The target is a cold-shock protein: MQGTVATYDAATRSGVLLLDDGTELAFPARAFDASGLRLLRLGQRVRVETDGAGEIVRVTLPTMP

The starting antibody Fv, numbered sequentially along each chain: VH: EVQLVQSGAEVKKPGSSVKVSCKASGGTFSGYSISWVRQAPGQGLEWMGGIFSQIGLLNYAQKFQGRVTITADESTSTAYMELSSLRSEDTAVYYCARGGKNYLALFESWGQGTLVTVSS VL: NFMLTQPHSVSESPGKTVTISCTRSSGNIGKYSVYWYQQRPGSAPTTVIYRNKYRPSGVPDRFSGSIDSSSNSASLTISGLKTEDEADYYCQSGDIRKFIMVFGGGTKLTVL

Predicted complex (target, then binder):
Amino acid sequence: MQGTVATYDAATRSGVLLLDDGTELAFPARAFDASGLRLLRLGQRVRVETDGAGEIVRVTLPTMP
Amino acid sequence: EVQLVQSGAEVKKPGSSVKVSCKASGGTFSGYSISWVRQAPGQGLEWMGGIFSQIGLLNYAQKFQGRVTITADESTSTAYMELSSLRSEDTAVYYCARGGKNYLALFESWGQGTLVTVSS
Amino acid sequence: NFMLTQPHSVSESPGKTVTISCTRSSGNIGKYSVYWYQQRPGSAPTTVIYRNKYRPSGVPDRFSGSIDSSSNSASLTISGLKTEDEADYYCQSGDIRKFIMVFGGGTKLTVL
Repeated sequence: MQGTVATYDAATRSGVLLLDDGTELAFPARAFDASGLRLLRLGQRVRVETDGAGEIVRVTLPTMP
Repeated sequence: EVQLVQSGAEVKKPGSSVKVSCKASGGTFSGYSISWVRQAPGQGLEWMGGIFSQIGLLNYAQKFQGRVTITADESTSTAYMELSSLRSEDTAVYYCARGGKNYLALFESWGQGTLVTVSS
Repeated sequence: NFMLTQPHSVSESPGKTVTISCTRSSGNIGKYSVYWYQQRPGSAPTTVIYRNKYRPSGVPDRFSGSIDSSSNSASLTISGLKTEDEADYYCQSGDIRKFIMVFGGGTKLTVL
């Protein structure tokens, strides 16, 4: 599932995504940390990975494995 | 299923403050936003502000900026809304609402409402 | 800041179809999801549509939601109207970069 970074706070390593249908989802620090990325930029395109319960488990670049 | 249980009705004088509580029973606020929404008699729903503690978000509607304080205590699964400098036009039912998991804009679960009456 | 404008009231006969509009005053309505709530007298609101068009479990499929970019509006459509549908209906949307949420003014649906 893909979206765009709407907010990112480097101090908390958390933020909000805007999905393509306009859905606004929060992501916790652990989902960002799972990416291995140093930061996210506002407006950056990302891939969102969820578990079977709909928890956001990873937020990463669309081209990353 | 979560139940949001709010504190009881209050009668207040103009110029005073009120603090309304909202406790999650059978659930939690972790990973959820909490919003406060009021409804004056015969009027529509009005968003006052919201908090999402897990990601450090807190904001208030401009109309209430400077008079409203929203807090949450995750250890007790309780959120609070305090409104100061009360006026008669603040007479309303005050609702808390919890979002869907990770949602910021959805109000999935609602408390029963707390009537606050401000009279001279 | 933006407003969501709804008709003050609508009415229609049982078995017919009604549409309640929700027009956004500024910004593109399609950019942020729209949510719809039903409120009966003396009760807290309940969700009838989320993410523009989806129904929560337990909401009849005669309730539907849509977005019209050309009029910058969302619509709640109730087909096969029943007397139990008589309630107030609110649209809601936001601007997440500012963490603000806005309700429409509400629409009283009367089923005659």

All structures here are predictions, and every effect on binding is computed from them rather than measured.

Candidate 1 combines heavy p.Gln54Asp and p.Ile55Val in CDR-H2, heavy p.Asn102Tyr in CDR-H3 and light p.Lys31Ser in CDR-L1. Predicted binding is improved. Heavy Tyr102 keeps the contact with target Ile56 and adds Leu25, though the backbone hydrogen bond to Ala26 goes. Heavy Val55 extends its packing to target Phe27 and Pro28 and gains a backbone hydrogen bond to Ser14. Light residues 31 and 32 leave target Leu18, while light Ser33 and Tyr35 gain hydrogen bonds to target Glu24. Broader nonpolar packing may explain the gain, but no mutation is isolated. All four carry forward.

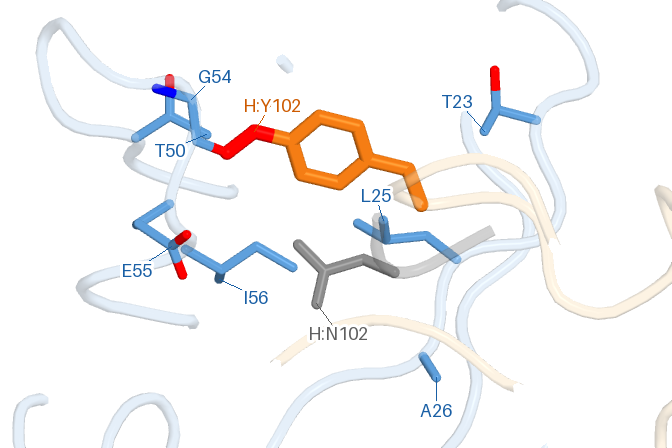
Heavy p.Asn102Tyr, with the old side chain gray, the new one orange and target residues including Leu25, Ala26 and Ile56 blue. In every panel, a dashed line is a polar contact in that particular model; some don't hold up in repeat predictions, and the text doesn't count them.

Candidate 2, light p.Tyr32His in CDR-L1 with light p.Ile96Leu in CDR-L3, ranks worse and is dropped. Light Ile96 rests against target Val16 and Glu24, and light Tyr32 only grazes that glutamate. The variant has no reliable pose, so contacts cannot explain the loss.

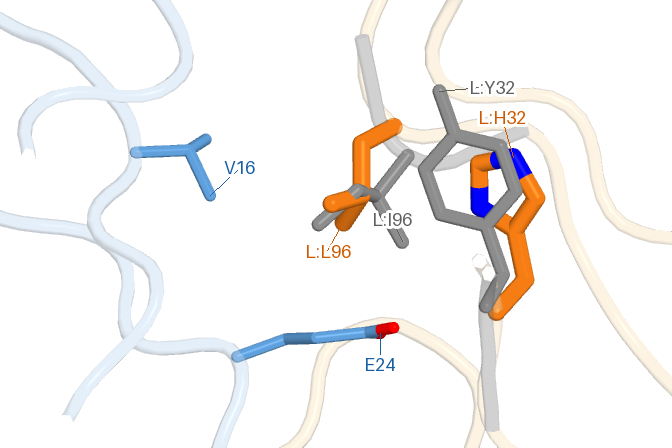
Light p.Ile96Leu and p.Tyr32His beside target Val16 and Glu24.

Candidate 3 carries heavy p.Phe52Trp with light p.Tyr35Arg, p.Arg51Asn and p.Ile96Trp. The calculation strongly disfavors it and cannot place it with confidence. In the best design so far, light Arg51 in CDR-L2 forms a salt bridge with target Asp21, and light Tyr35 hydrogen-bonds to target Glu24. Asparagine cannot keep that bridge, and the tryptophans may crowd target Ala26 and Val16.

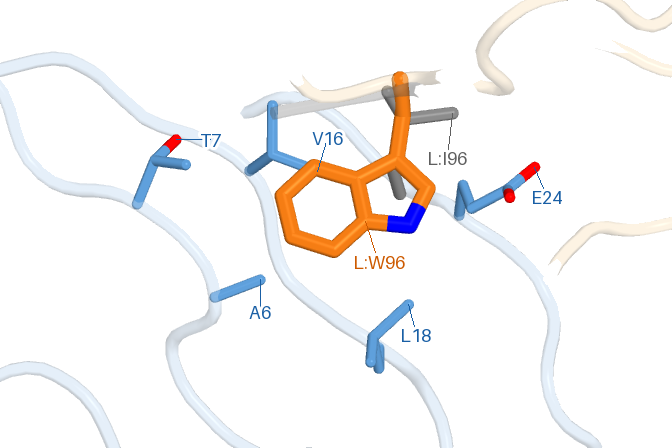
Light p.Ile96Trp with target Ala6, Val16, Leu18 and Glu24.

Candidate 4, heavy p.Tyr103Glu in CDR-H3, comes out ahead and is kept. Glutamate lies against target Thr23 as tyrosine does, so the ring seems dispensable. The gains appear elsewhere: heavy Lys101 hydrogen-bonds to the backbone of target Ala53, and light Arg51 and Arg97 reach target Gly22 and Ala6, respectively. The smaller side chain may let the surrounding loops settle closer.

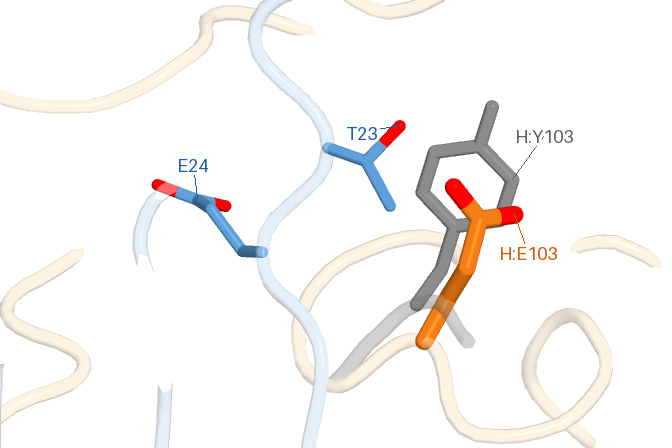
Heavy p.Tyr103Glu next to target Thr23 and Glu24.

Candidate 5 pairs heavy p.Ala105Phe in CDR-H3 with light p.Tyr32His, and predicted binding is greatly reduced. Both positions only brush target Glu24, before and after. However, heavy Val55 loses target Pro28, and heavy Lys101 loses target Ala53 and Gly54, which suggests a disturbance spreading beyond the mutated sites. Neither mutation is kept.

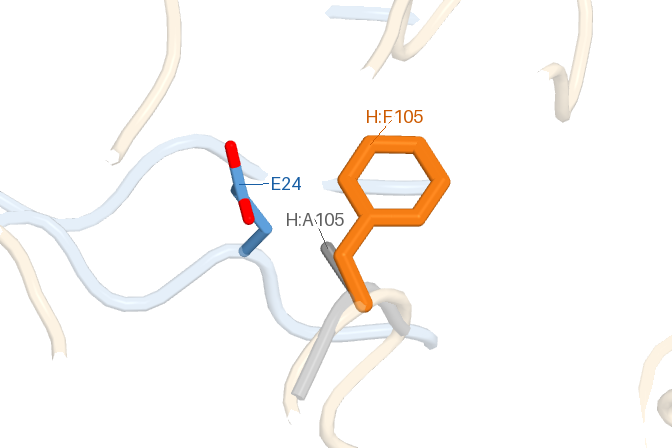
Heavy p.Ala105Phe near target Glu24.

Candidate 6, light p.Tyr32Asn with light p.Ile96Val, is favored by the calculation and becomes the best design so far. Light Asn32 makes a hydrogen bond to target Glu24, which tyrosine hardly reaches. Light Val96 gives up target Ala6 but holds Val16 and Glu24. A short amide plausibly suits this acidic neighbor better than a ring, although the contributions of the two mutations cannot be separated.

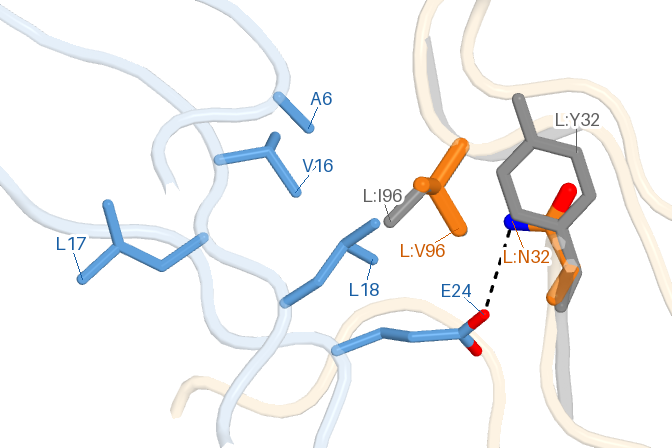
Light p.Ile96Val and p.Tyr32Asn with target Ala6, Val16, Leu18 and Glu24.

Candidate 7 brings heavy p.Val55Tyr and p.Tyr102Phe together with light p.Ser33Arg and p.Arg97Phe. It ranks far worse, with no dependable pose. In the best design so far, heavy Tyr102 now hydrogen-bonds to target Arg30 and Glu55 and pairs with the Ala26 backbone. Phenylalanine lacks the hydroxyl for side-chain hydrogen bonds. Light Ser33 and Arg97 bond to the target backbone at Gly22 and Ala6, respectively, so several polar contacts are at risk together.

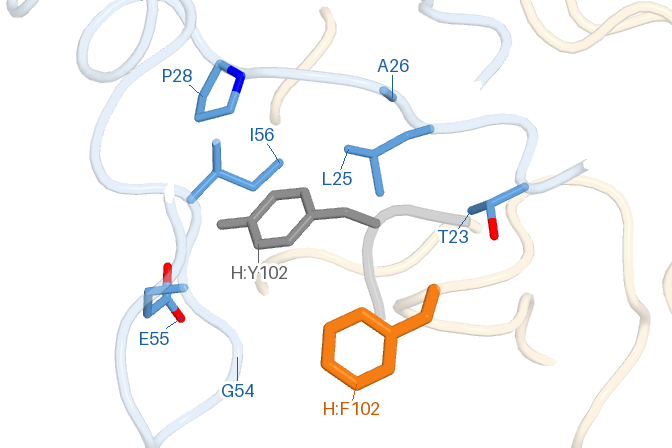
Heavy p.Tyr102Phe laid onto the earlier pose, with target Leu25, Pro28, Glu55 and Ile56.

Candidate 8 contains heavy p.Phe52Tyr and p.Tyr102Ser with light p.Asn32Thr and p.Arg51Lys. It is computed to be highly unfavorable, and its placement is uncertain. Serine probably cannot replace the heavy Tyr102 ring across target Leu25, Pro28 and Ile56. Lysine keeps the charge of light Arg51 but may not engage both the side chain and backbone of target Asp21.

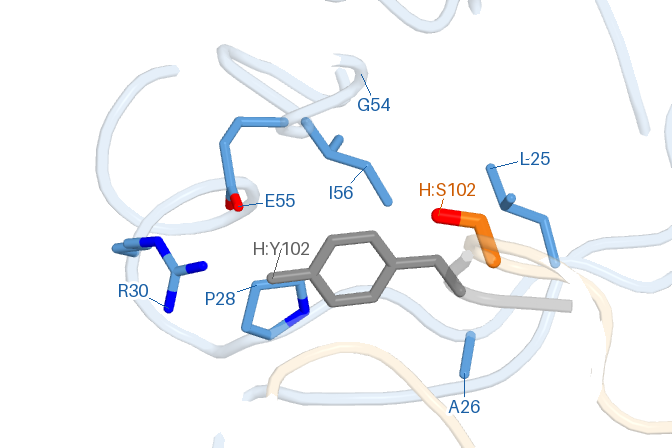
Heavy p.Tyr102Ser laid onto the earlier pose, with target Leu25, Pro28, Arg30 and Glu55.

Candidate 9 is heavy p.Ala105Phe alone, and it comes out far behind. Alanine makes only glancing contact with target Glu24, yet the phenylalanine variant yields no convincing complex. This mutation is therefore enough for a large predicted loss, probably because the ring has no room or reshapes CDR-H3.

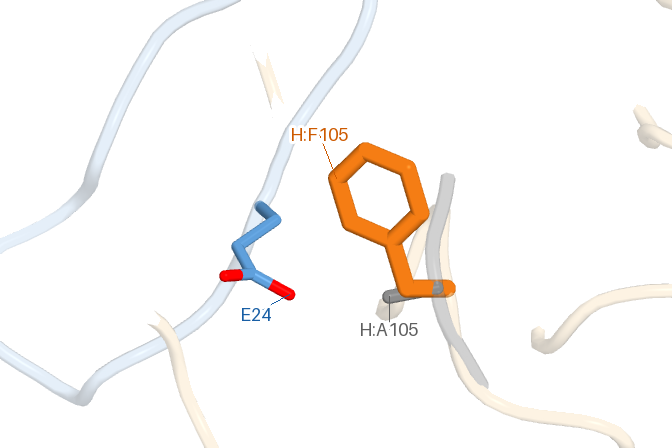
Heavy p.Ala105Phe superimposed on the earlier pose, near target Glu24.

Candidate 10, heavy p.Phe52Leu in CDR-H2, sharply reduces predicted binding. Heavy Phe52 sits against target Ala26, and with leucine the complex is no longer modelled reliably. Both side chains are hydrophobic, so the size or flat shape of the ring seems to matter.

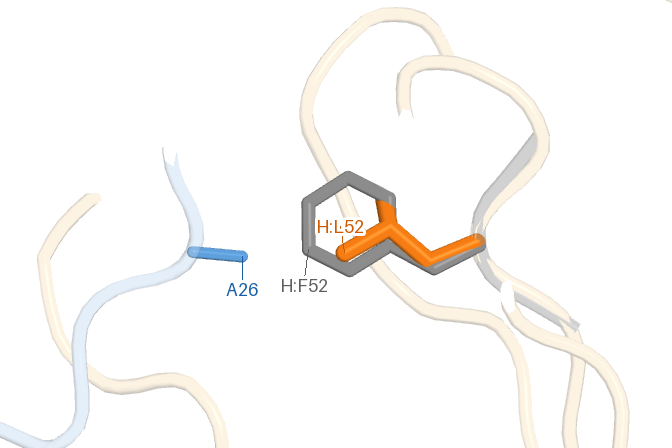
Heavy p.Phe52Leu superimposed on the earlier pose, beside target Ala26.

Candidate 11 combines heavy p.Asp54Phe, p.Val55Ile and p.Tyr102Gln with light p.Val96Leu. It is strongly disfavored by the calculation and docks differently. Heavy Phe54 meets target Thr4, Ala6, Leu18 and Leu42, heavy Ile55 leaves the target's Ala26 to Pro28 stretch, and heavy Gln102 moves to target Thr7 and Asp9. The new packing apparently fails to make up for the contacts left behind.

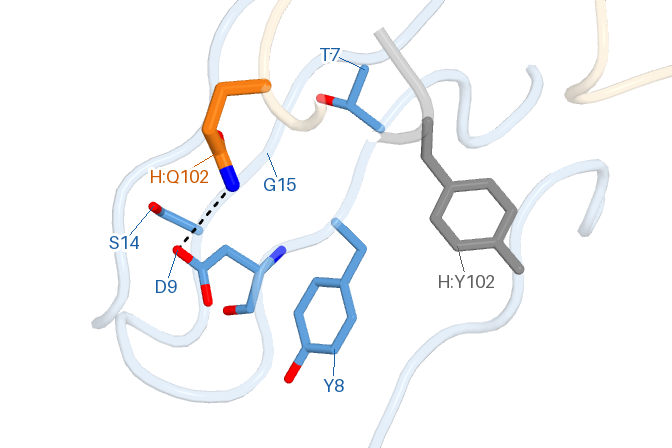
Heavy p.Tyr102Gln, with the old binder laid onto the new pose near target Thr7, Tyr8 and Asp9.

Candidate 12, heavy p.Tyr102Trp with p.Glu103Val, leaves predicted binding essentially unchanged. Heavy Trp102 still covers target Leu25, Pro28 and Ile56 and keeps the hydrogen bonds to Ala26 and Glu55, though not to Arg30. Heavy Val103 only skims target Thr23, and heavy Val55 trades target Phe27 and Pro28 for packing against Ser14. Another aromatic hydrogen-bond donor seems acceptable at heavy 102, but the pair is not adopted.

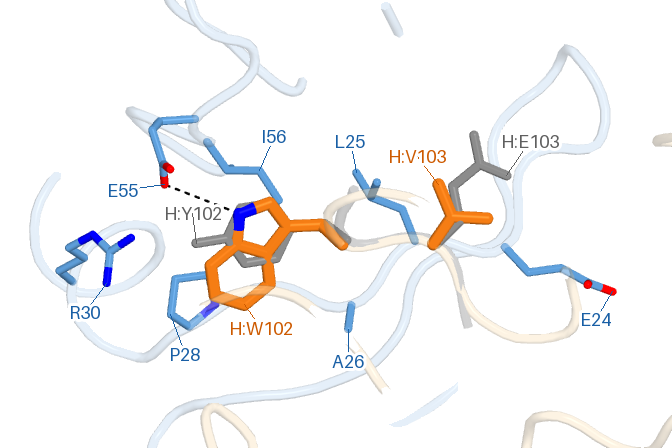
Heavy p.Tyr102Trp and p.Glu103Val with target Leu25, Pro28, Arg30, Glu55 and Ile56.

Candidate 13 joins heavy p.Ala105Phe to light p.Val96Ile and ranks far worse, without a trustworthy pose. Isoleucine at light 96 fits against target Val16 and Glu24 in earlier designs. The phenylalanine, already unfavorable alone, is the likelier cause.

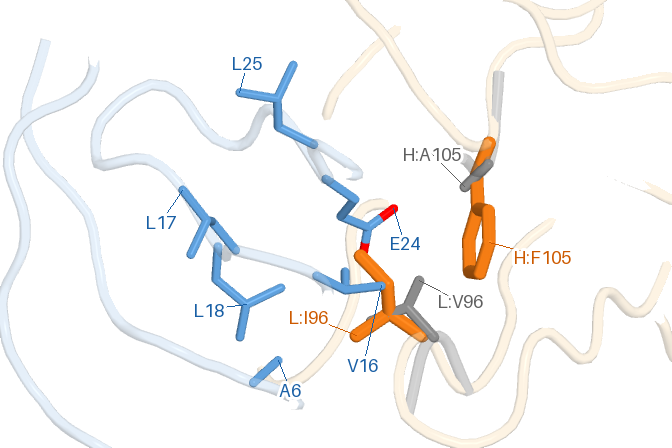
Light p.Val96Ile and heavy p.Ala105Phe laid onto the earlier pose, with target Ala6, Val16 and Glu24.

Candidate 14, heavy p.Leu106Tyr in CDR-H3, is computed to be about neutral and is not kept. Neither side chain has a lasting contact with the target, which may be why a ring is tolerated here.

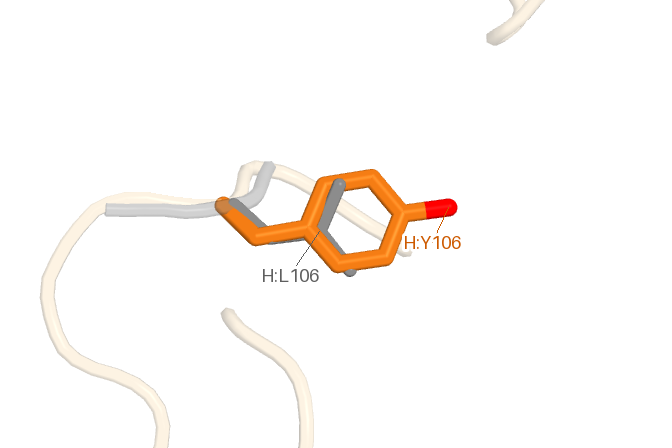
Heavy p.Leu106Tyr, with no target residue close enough to draw.

Candidate 15 has heavy p.Asp54Tyr and p.Tyr102Glu with light p.Ser33Asp and p.Arg51Lys. It falls far behind in the prediction, and its pose is unresolved. The heavy Tyr102 ring is gone, and the old pose would put heavy Glu102 near target Glu55 and light Asp33 near target Glu24. Lost packing and charge repulsion are both plausible causes.

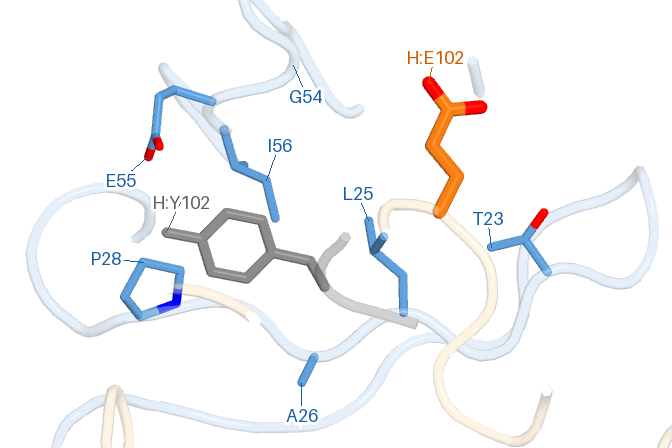
Heavy p.Tyr102Glu laid onto the earlier pose, with target Leu25, Pro28, Glu55 and Ile56.

Candidate 16 carries heavy p.Phe52Gly and p.Tyr102Phe with light p.Ser33Phe and p.Tyr54Phe. Predicted binding is much reduced, and no clear pose emerges. Glycine removes the ring against target Ala26, while a bulky light residue 33 could obstruct the close approach to target Gly22. Light Tyr54 in CDR-L2 only grazes target Asp21 and may matter less, though no mutation is isolated.

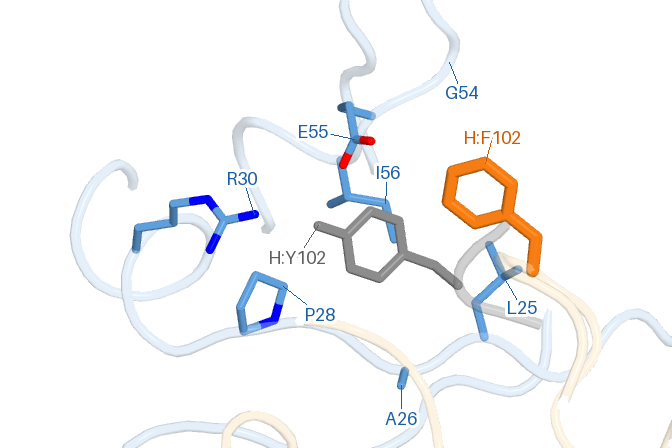
Heavy p.Tyr102Phe with target Leu25, Pro28, Arg30 and Glu55.

Candidate 17, heavy p.Asp54Glu, ranks about level with the best design so far. The longer side chain turns a faint contact with target Pro28 into packing, and heavy Tyr102 adds packing against target Ala26. These extra contacts bring no clear predicted benefit, so aspartate stays.

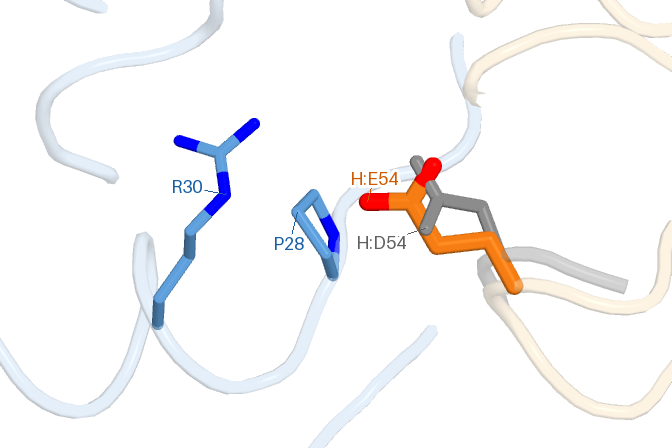
Heavy p.Asp54Glu beside target Pro28 and Arg30.

Candidate 18 combines heavy p.Leu57Asp and p.Glu103Lys with light p.Ser31Thr and p.Asn32Arg. It is computed to be very unfavorable and cannot be placed reliably. The mutations put a charge in CDR-H2 near nonpolar target Val16, reverse the charge beside target Thr23 and replace the amide bonded to target Glu24. Any of these could contribute.

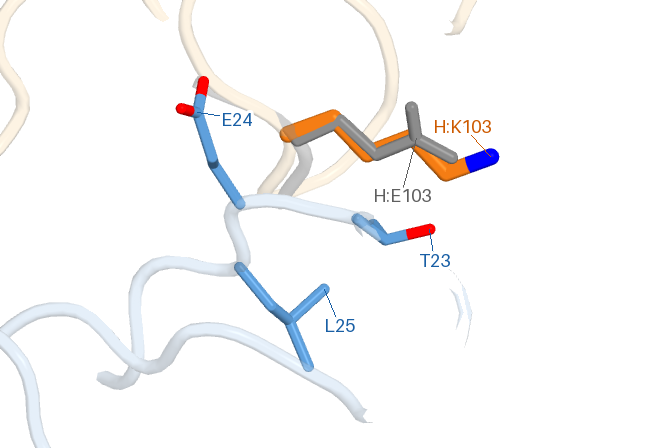
Heavy p.Glu103Lys with target Thr23, Glu24 and Leu25.

The best design overall is candidate 6, which ranks far better than the start and has a confidently predicted interface. It carries heavy p.Gln54Asp, p.Ile55Val, p.Asn102Tyr and p.Tyr103Glu, with light p.Lys31Ser, p.Tyr32Asn and p.Ile96Val.

Its sequence is: VH: EVQLVQSGAEVKKPGSSVKVSCKASGGTFSGYSISWVRQAPGQGLEWMGGIFSDVGLLNYAQKFQGRVTITADESTSTAYMELSSLRSEDTAVYYCARGGKYELALFESWGQGTLVTVSS VL: NFMLTQPHSVSESPGKTVTISCTRSSGNIGSNSVYWYQQRPGSAPTTVIYRNKYRPSGVPDRFSGSIDSSSNSASLTISGLKTEDEADYYCQSGDVRKFIMVFGGGTKLTVL

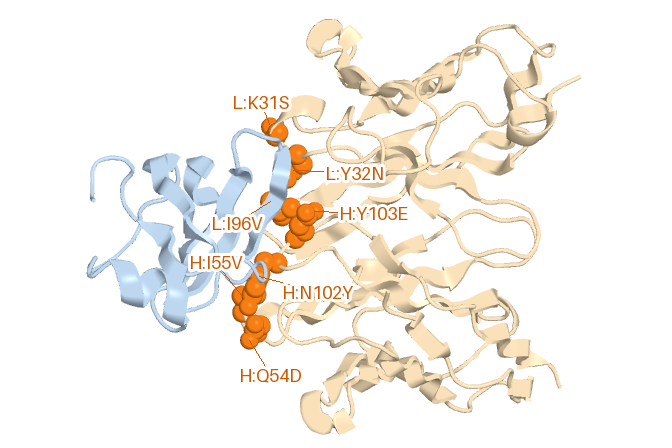
The whole final complex, with the target pale blue, the binder pale orange and side chains that differ from the start as orange spheres.

The predictions favor a heavy chain that covers the target's nonpolar surface from Leu25 to Pro28, using phenylalanine at heavy 52, valine at 55 and an aromatic hydrogen-bond donor at 102. Heavy Tyr102 and Leu104 pair with the target backbone at Ala26 and Glu24, and heavy Lys101 supplies a positive charge for target Glu55. At heavy 103, glutamate is preferred to tyrosine.

On the light chain, they favor polar partners for the acidic target stretch from Asp21 to Glu24: light Arg51 for the salt bridge, and light Asn32, Ser33 and Tyr35 for hydrogen bonds. A compact light Val96 meets target Val16, and light Arg97 reaches target Ala6 and Thr7.

The clearest changes to avoid are phenylalanine at heavy 105 and leucine at heavy 52, each strongly disfavored alone. Nonaromatic replacements for heavy Tyr102, bulky or charged residues at light 33 and loss of light Arg51 also look unfavorable, though that evidence comes only from combined mutations.